A binder for this site had to cover a hydrophobic, largely helical surface while accommodating the aspartates and hydroxyl groups set among its oily side chains. The target was a carrier domain-containing protein from Paenibacillus, and the binder was a nanobody.

Target sequence: MYDKIVDILCAIKEDQPELRQSLSPATDLNNDIGLDSLQMIQFMLKVEDQLNVAIDYDQFDYEHLESIETFISFLKSCQSQAQPLYEDVKQ

Starting nanobody: EVQLVESGGGLVQPGGSLRLSCAASGFIFLFFTMSWVRQAPGKGLEWIGRIDAYGETAYNPSLESLVTISRDNSKNTLYLQMNSLRAEDTATYYCARESNPFTSGGMDALGYWGQGTTVTVSS

This is the structural model for those sequences.
Amino acid sequence: MYDKIVDILCAIKEDQPELRQSLSPATDLNNDIGLDSLQMIQFMLKVEDQLNVAIDYDQFDYEHLESIETFISFLKSCQSQAQPLYEDVKQ
Amino acid sequence: EVQLVESGGGLVQPGGSLRLSCAASGFIFLFFTMSWVRQAPGKGLEWIGRIDAYGETAYNPSLESLVTISRDNSKNTLYLQMNSLRAEDTATYYCARESNPFTSGGMDALGYWGQGTTVTVSS
Repeated sequence: MYDKIVDILCAIKEDQPELRQSLSPATDLNNDIGLDSLQMIQFMLKVEDQLNVAIDYDQFDYEHLESIETFISFLKSCQSQAQPLYEDVKQ
Repeated sequence: EVQLVESGGGLVQPGGSLRLSCAASGFIFLFFTMSWVRQAPGKGLEWIGRIDAYGETAYNPSLESLVTISRDNSKNTLYLQMNSLRAEDTATYYCARESNPFTSGGMDALGYWGQGTTVTVSS
């Protein structure tokens, strides 16, 4: 999932050819990349299409963009809504 | 959780102006079309207008000369500026968010509502 998110980010930020090497799971999607409002909308649409995920926008907030790792965890929660038993195992 | 909190209502004289605010939290504000809707005492809901995720506005034609909708995405805040207020503009004013991001619909697309703020226009 991480590699696909990186590919989508690099496709949107074509003006930053070195972006791929600067990205990490800790990268803040709000502050570290410089996406404007339109680019953020493009990012979300590409994520839903290319990762085949229906994002729960009622649960989605700015905290989920604080790192790529946190964003991935949120996307996985949107994919696994029909499988709550896996959440119980982590306790 | 989605929260919308209106403020700025109160008593105003005919011919006056008022600016309403709507503070949004619990969602990424910049993704959503936002609307203002009002309800006069004993009447149905009246759509005032909307501003989409791209900043484009649309207004109820009967109100277009009296109102201006704006948004500040950095403050997660929606605004309604009202001018030349009349007694018939006395109503509860609601901030509302569309259910789906990135699109604009009619009043049926509004999935989340604030508590409303009351504006009274009285001589």

All structures and binding effects here were computed and would need confirming by experiment. Numbering ran sequentially along each chain, without an antibody scheme. Changes were always in the binder, and each design was built on and compared with the parent sequence, the best so far.

Design 1, G26Y+F27W+I28Y, altered CDR1, where I28 lay against target F60, D61 and Y62, and G26 and F27 only grazed the surface. With these changes, predicted binding went down. The model found no reliable placement for the nanobody. Three enlarged residues may have crowded the loop, but none could be blamed individually.

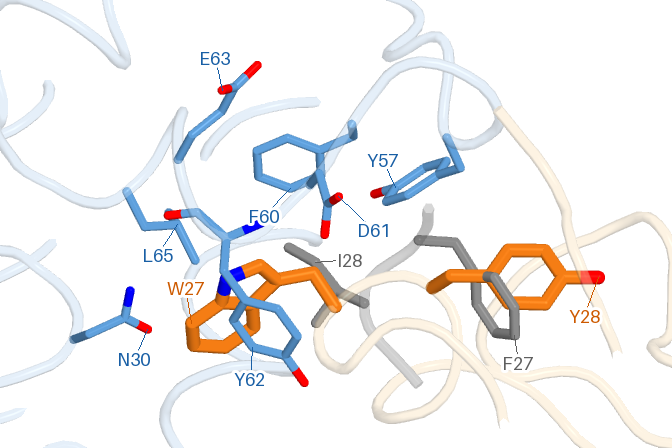
F27W+I28Y overlaid on the parent's pose, with old side chains gray, new ones orange and target residues, including F60, D61 and Y62, blue. The close-ups each come from a single predicted structure, whose polar contacts are dashed; the description keeps to bonds found in a majority of the models.

Design 2, L30Y, replaced a CDR1 leucine that rested on target S37. Its computed effect was to improve binding greatly, and it became the parent sequence. The tyrosine kept S37 and reached target M40 and Y62, while binder N76 gained packing and a hydrogen bond with Y62. The larger ring probably covered surface that leucine had left open.

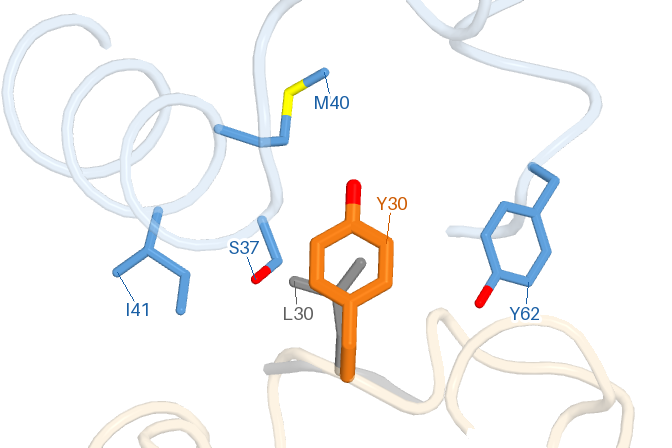
L30Y beside target S37, M40, I41 and Y62.

Design 3, G26I+F27P+P101N, changed the lightly engaged G26 and F27 along with a CDR3 proline that sat on target Y57. When these were introduced, predicted binding declined sharply. No dependable complex emerged. Removing a glycine, adding one proline and losing another could have distorted both loops.

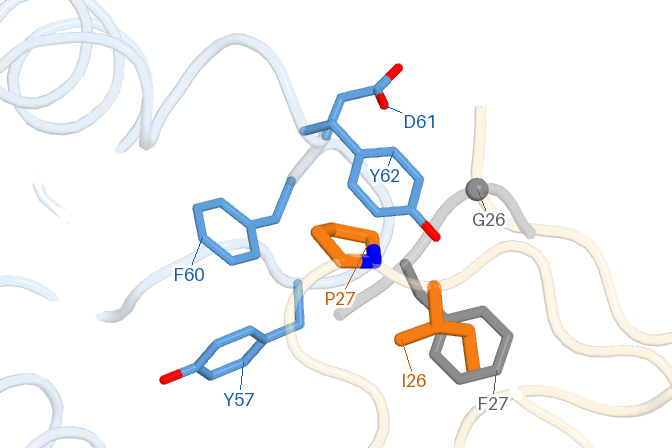
G26I+F27P near target Y57, F60, D61 and Y62.

Design 4, F31H, changed a CDR1 ring nestled among target M40, I41, M44, Y57 and F60. Judged against the parent sequence, its modelled hold was far looser. The binding geometry became uncertain. Histidine kept a flat ring, but was presumably too polar for such oily surroundings.

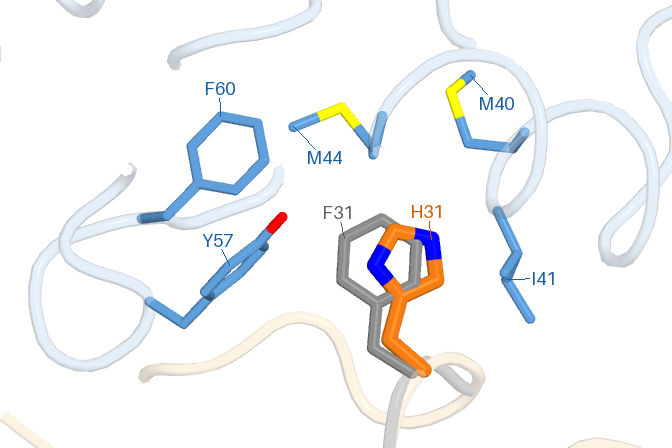
F31H overlaid on the parent's pose among target M40, I41, M44, Y57 and F60.

Design 5, F27R+Y54N+P101L, replaced the peripheral F27, the CDR2 tyrosine lying on target L38, and the proline on target Y57. Versus the parent sequence, it was predicted to bind much more weakly. Its contacts could not be assigned reliably. Losing the ring over L38 was one plausible cause, inseparable from the other changes.

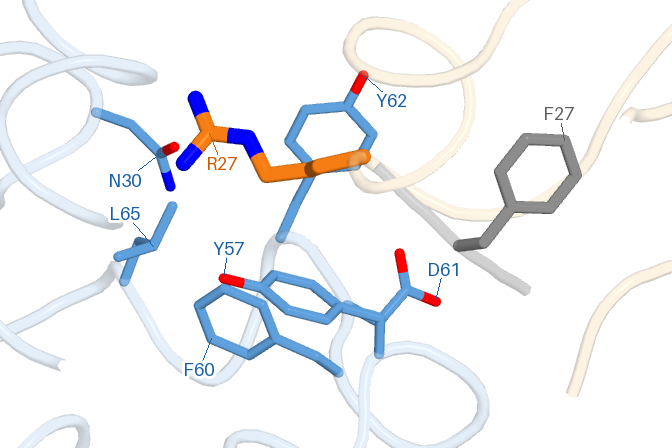
F27R overlaid on the parent's pose near target Y57, F60, D61 and Y62.

Design 6 was Y30I+R97K+F102Y. Binder Y30 had covered target S37, M40 and Y62; in CDR3, R97 had formed a salt bridge with target D58, and F102 had leaned on target I41, L45 and Y57. Predicted affinity was lower. I30 kept S37 and M40 but not Y62, K97 made no lasting contact, and binder Y112 also let go of D58. New hydrogen bonds, from binder Y102 to Y57 and binder N73 to S37, apparently did not compensate. Lysine preserved the charge but may have lacked arginine's reach and forked geometry.

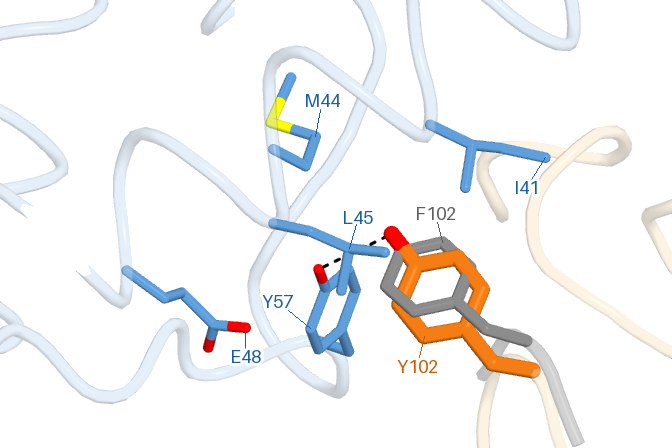
F102Y with target I41, M44, L45, E48 and Y57.

Design 7, Y30D, changed only the ring spanning target S37, M40 and Y62. With aspartate there, computed binding went down. D30 touched S37 and hydrogen-bonded to it, and binder N73 bonded to it too, but position 30 no longer reached M40 or Y62. Nonpolar coverage seemed to be worth more than these polar contacts.

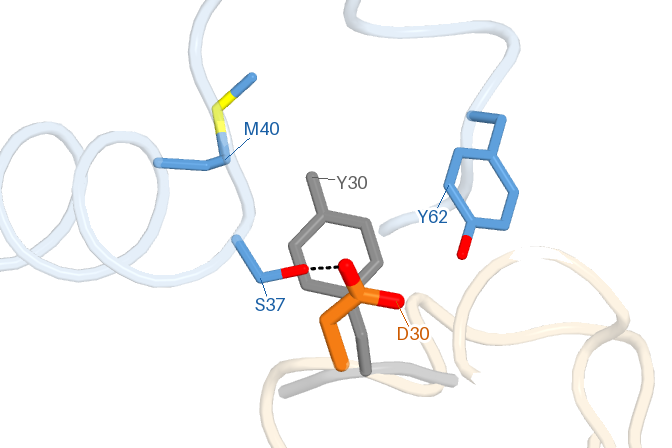
Y30D beside target S37, M40 and Y62.

Design 8 was G26R+F27M+S99K. G26 and F27 had skimmed the region around target F60 and D61, and S99 in CDR3 had no steady partner. The predicted effect was to improve binding, and all three changes entered the parent sequence. The new contacts were faint: R26 brushed target D61, M27 brushed F60, D61 and Y62, and K99 brushed D58. Positive charge near these aspartates may have helped, although no change was tested alone.

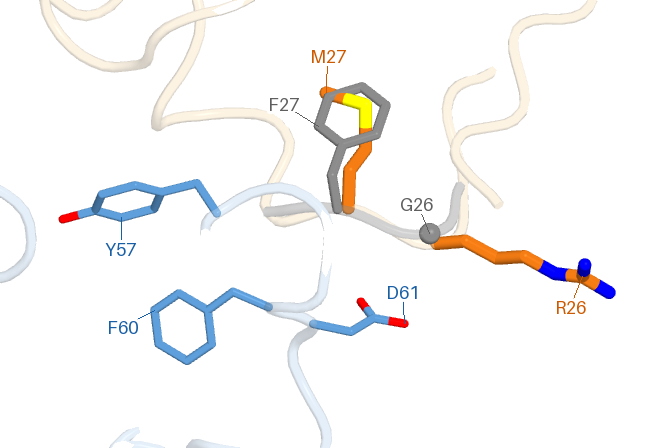
G26R+F27M near target Y57, F60 and D61.

Design 9, F102Y, added a hydroxyl to a ring that now lay against target I41, M44, L45 and Y57. When it was introduced, modelled binding held about steady, and the parent sequence kept F102. The tyrosine hydrogen-bonded to Y57 and retained the packing except on M44, so gain and loss perhaps cancelled.

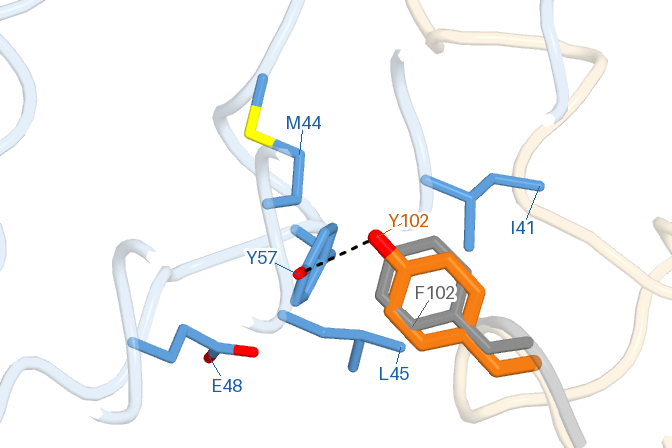
F102Y among target I41, M44, L45, E48 and Y57.

Design 10, I28L+Y30D+Y54L, changed the isoleucine on target F60, D61 and Y62, the tyrosine on S37, M40 and Y62, and the tyrosine on L38 and I41. Its predicted hold was far looser than the parent's. No trustworthy arrangement was found. Y30D had already been unfavorable alone, and the leucines may have disturbed the packing further.

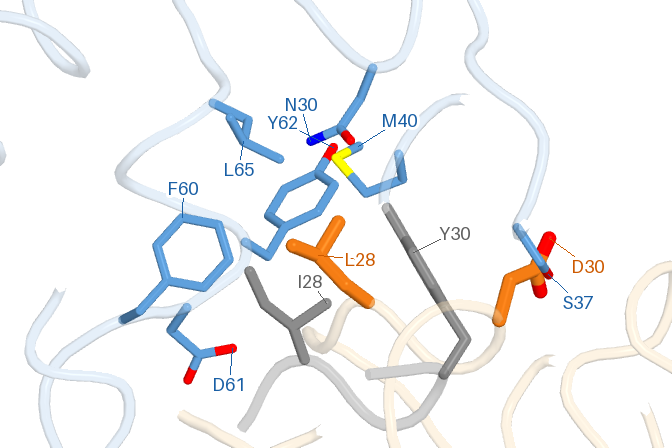
I28L+Y30D with target S37, M40, F60, D61 and Y62.

Design 11 was F29Y+Y30R+R97L. Binder F29 had made a backbone hydrogen bond to target Y62, Y30 had covered S37, M40 and Y62, and R97 had paired with D58. Set against the parent sequence, this design was expected to bind far more weakly. It could not be placed with confidence. Giving up both the ring at 30 and the salt bridge was a likely reason.

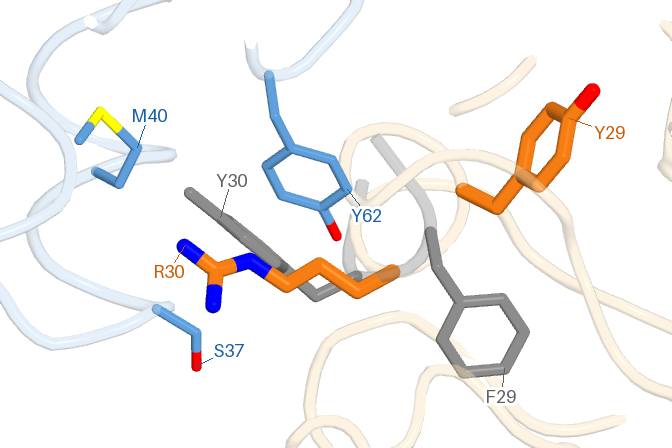
F29Y+Y30R overlaid on the parent's pose beside target S37, M40 and Y62.

Design 12 was F29M+Y54F+F102Y. F29 had bonded through its backbone to target Y62, Y54 had rested on target L38 and I41, and F102 on I41, M44, L45 and Y57. Computed affinity was higher, and this became the parent sequence. F54 kept the same partners, Y102 again traded M44 for a hydrogen bond to Y57, and M29 made no stable contact. Binder F32 gained packing on Y57 and N73 bonded to target S37, while Y30 left Y62, and binder N76 and Y112 lost their hydrogen bonds. These mixed shifts did not clearly explain the gain. Since F102Y alone had been neutral, the benefit probably involved position 29, position 54 or the combination.

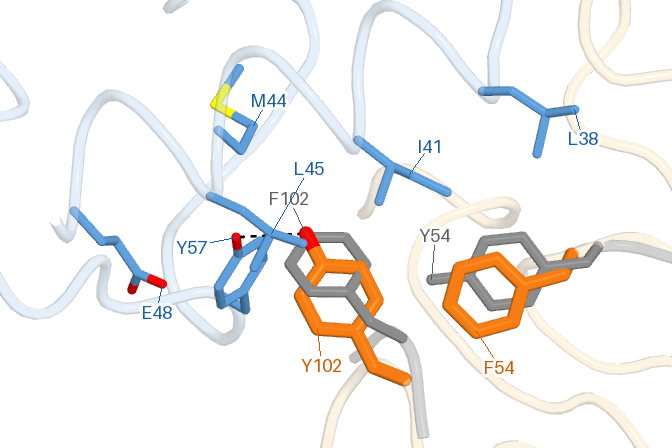
Y54F+F102Y with target L38, I41, M44, L45 and Y57.

Design 13, Y30N+F54L+Y102L, removed the rings lying respectively on target S37 and M40, on L38 and I41, and on I41, L45 and Y57. With these changes, predicted binding went down steeply. The model settled on no convincing complex. The smaller side chains probably left too much hydrophobic surface uncovered.

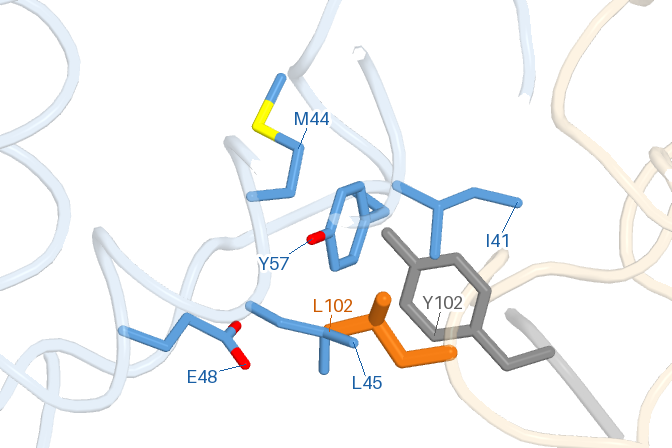
Y102L near target I41, M44, L45 and Y57.

Design 14, I28L, moved a methyl branch in the side chain resting on target F60, D61 and Y62. Its computed effect was to reduce binding greatly. Yet L28 kept those partners and added target L65, while binder Y30 and the backbone of S74 gained hydrogen bonds to target N30. The contacts did not explain the loss; isoleucine's branching near the backbone may have supported the loop's shape.

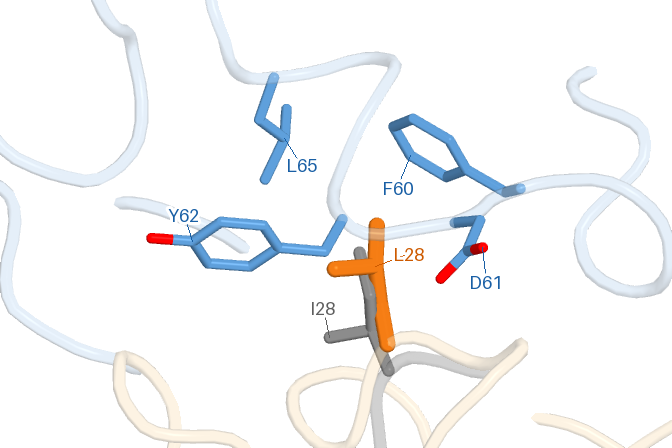
I28L against target F60, D61, Y62 and L65.

Design 15, F31I, put an aliphatic residue in place of the ring surrounded by target M40, I41, M44, Y57 and F60. When it was introduced, predicted binding declined severely. No well-defined pose remained. Together with F31H, this suggested that the position needed phenylalanine's size and flat shape as well as its hydrophobicity.

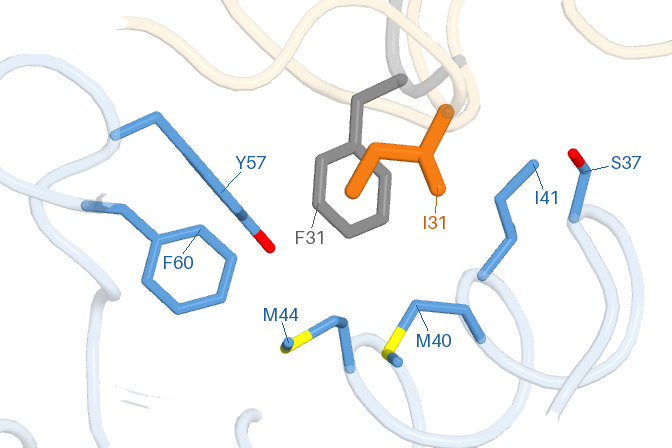
F31I among target M40, I41, M44, Y57 and F60.

Design 16 was Y30L+E98D+Y102F. Y30 had touched target S37 and M40, E98 in CDR3 had no persistent contact, and Y102 had lain on target I41, L45 and Y57, hydrogen-bonding to the last. Judged against the parent sequence, the modelled hold was looser. L30 touched S37, M40 and I41, D98 stayed unengaged, and F102 kept the packing without the hydrogen bond. Reversing L30Y was the likeliest cost, given the earlier single changes, but E98D could have contributed.

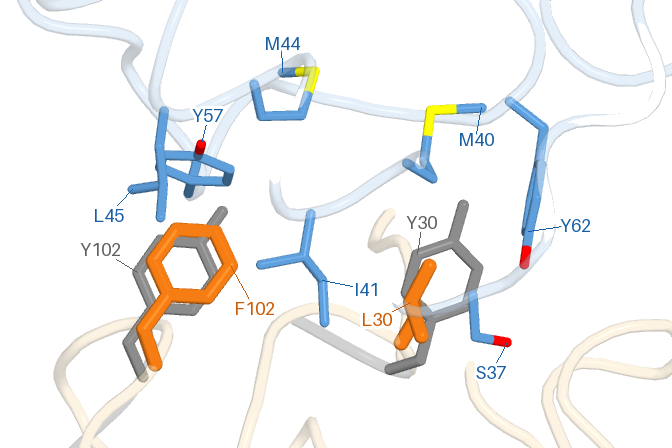
Y30L+Y102F with target S37, M40, I41, L45 and Y57.

Design 17, Y30K+Y102F+Y112D, changed the tyrosine on target S37 and M40, the one on I41, L45 and Y57, and a CDR3 tyrosine that just reached target D58. Versus the parent sequence, it was predicted to bind much more weakly. Its position on the target was unresolved. Losing the ring at 30 and placing an acid near D58 could both have hurt.

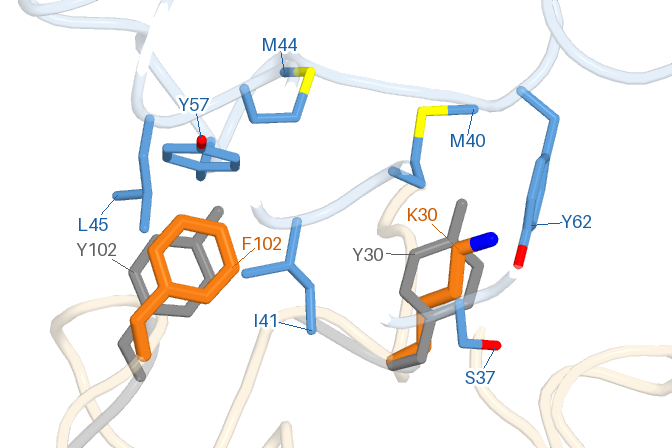
Y30K+Y102F near target S37, M40, I41, L45 and Y57.

The best overall was design 12, carrying G26R+F27M+F29M+L30Y+Y54F+S99K+F102Y. It was predicted to bind far better than the starting nanobody, with a confidently modelled interface.

Final nanobody: EVQLVESGGGLVQPGGSLRLSCAASRMIMYFFTMSWVRQAPGKGLEWIGRIDAFGETAYNPSLESLVTISRDNSKNTLYLQMNSLRAEDTATYYCAREKNPYTSGGMDALGYWGQGTTVTVSS

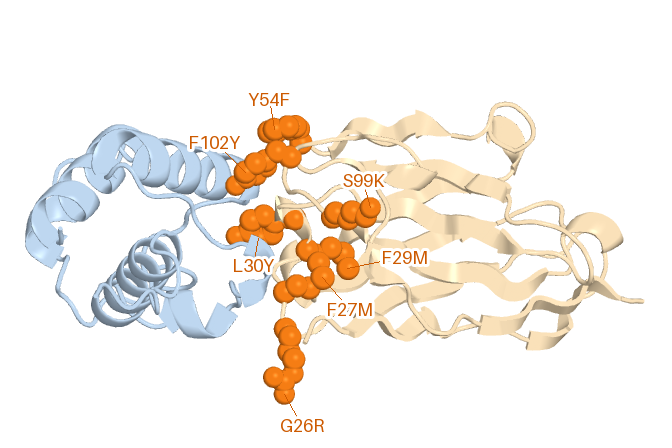
The whole final complex, with the target pale blue, the binder pale orange and side chains that differ from the start as orange spheres.

The predictions favored a binder that laid aromatic rings across the target's hydrophobic helices. The clearest preferences were in CDR1: phenylalanine at 31 among target M40, I41, M44, Y57 and F60, tyrosine at 30 over S37 and M40, and isoleucine at 28 against F60, D61 and Y62. Either phenylalanine or tyrosine served at 102, on target I41, L45 and Y57, and at 54, on L38 and I41, with Y102 and F54 in the best combination. Binder F32 and P101 added packing on Y57.

Around this core, on evidence from combined changes only, the predictions favored keeping R97 paired with target D58 and adding positive charge at 26 and 99. Binder N73 and the M27 backbone supplied hydrogen bonds to target S37 and D61, respectively. The models argued against exchanging the interface rings for smaller or charged residues, and against assuming that a mild change such as I28L was safe. Extra hydrogen bonds did not by themselves signal better predicted binding.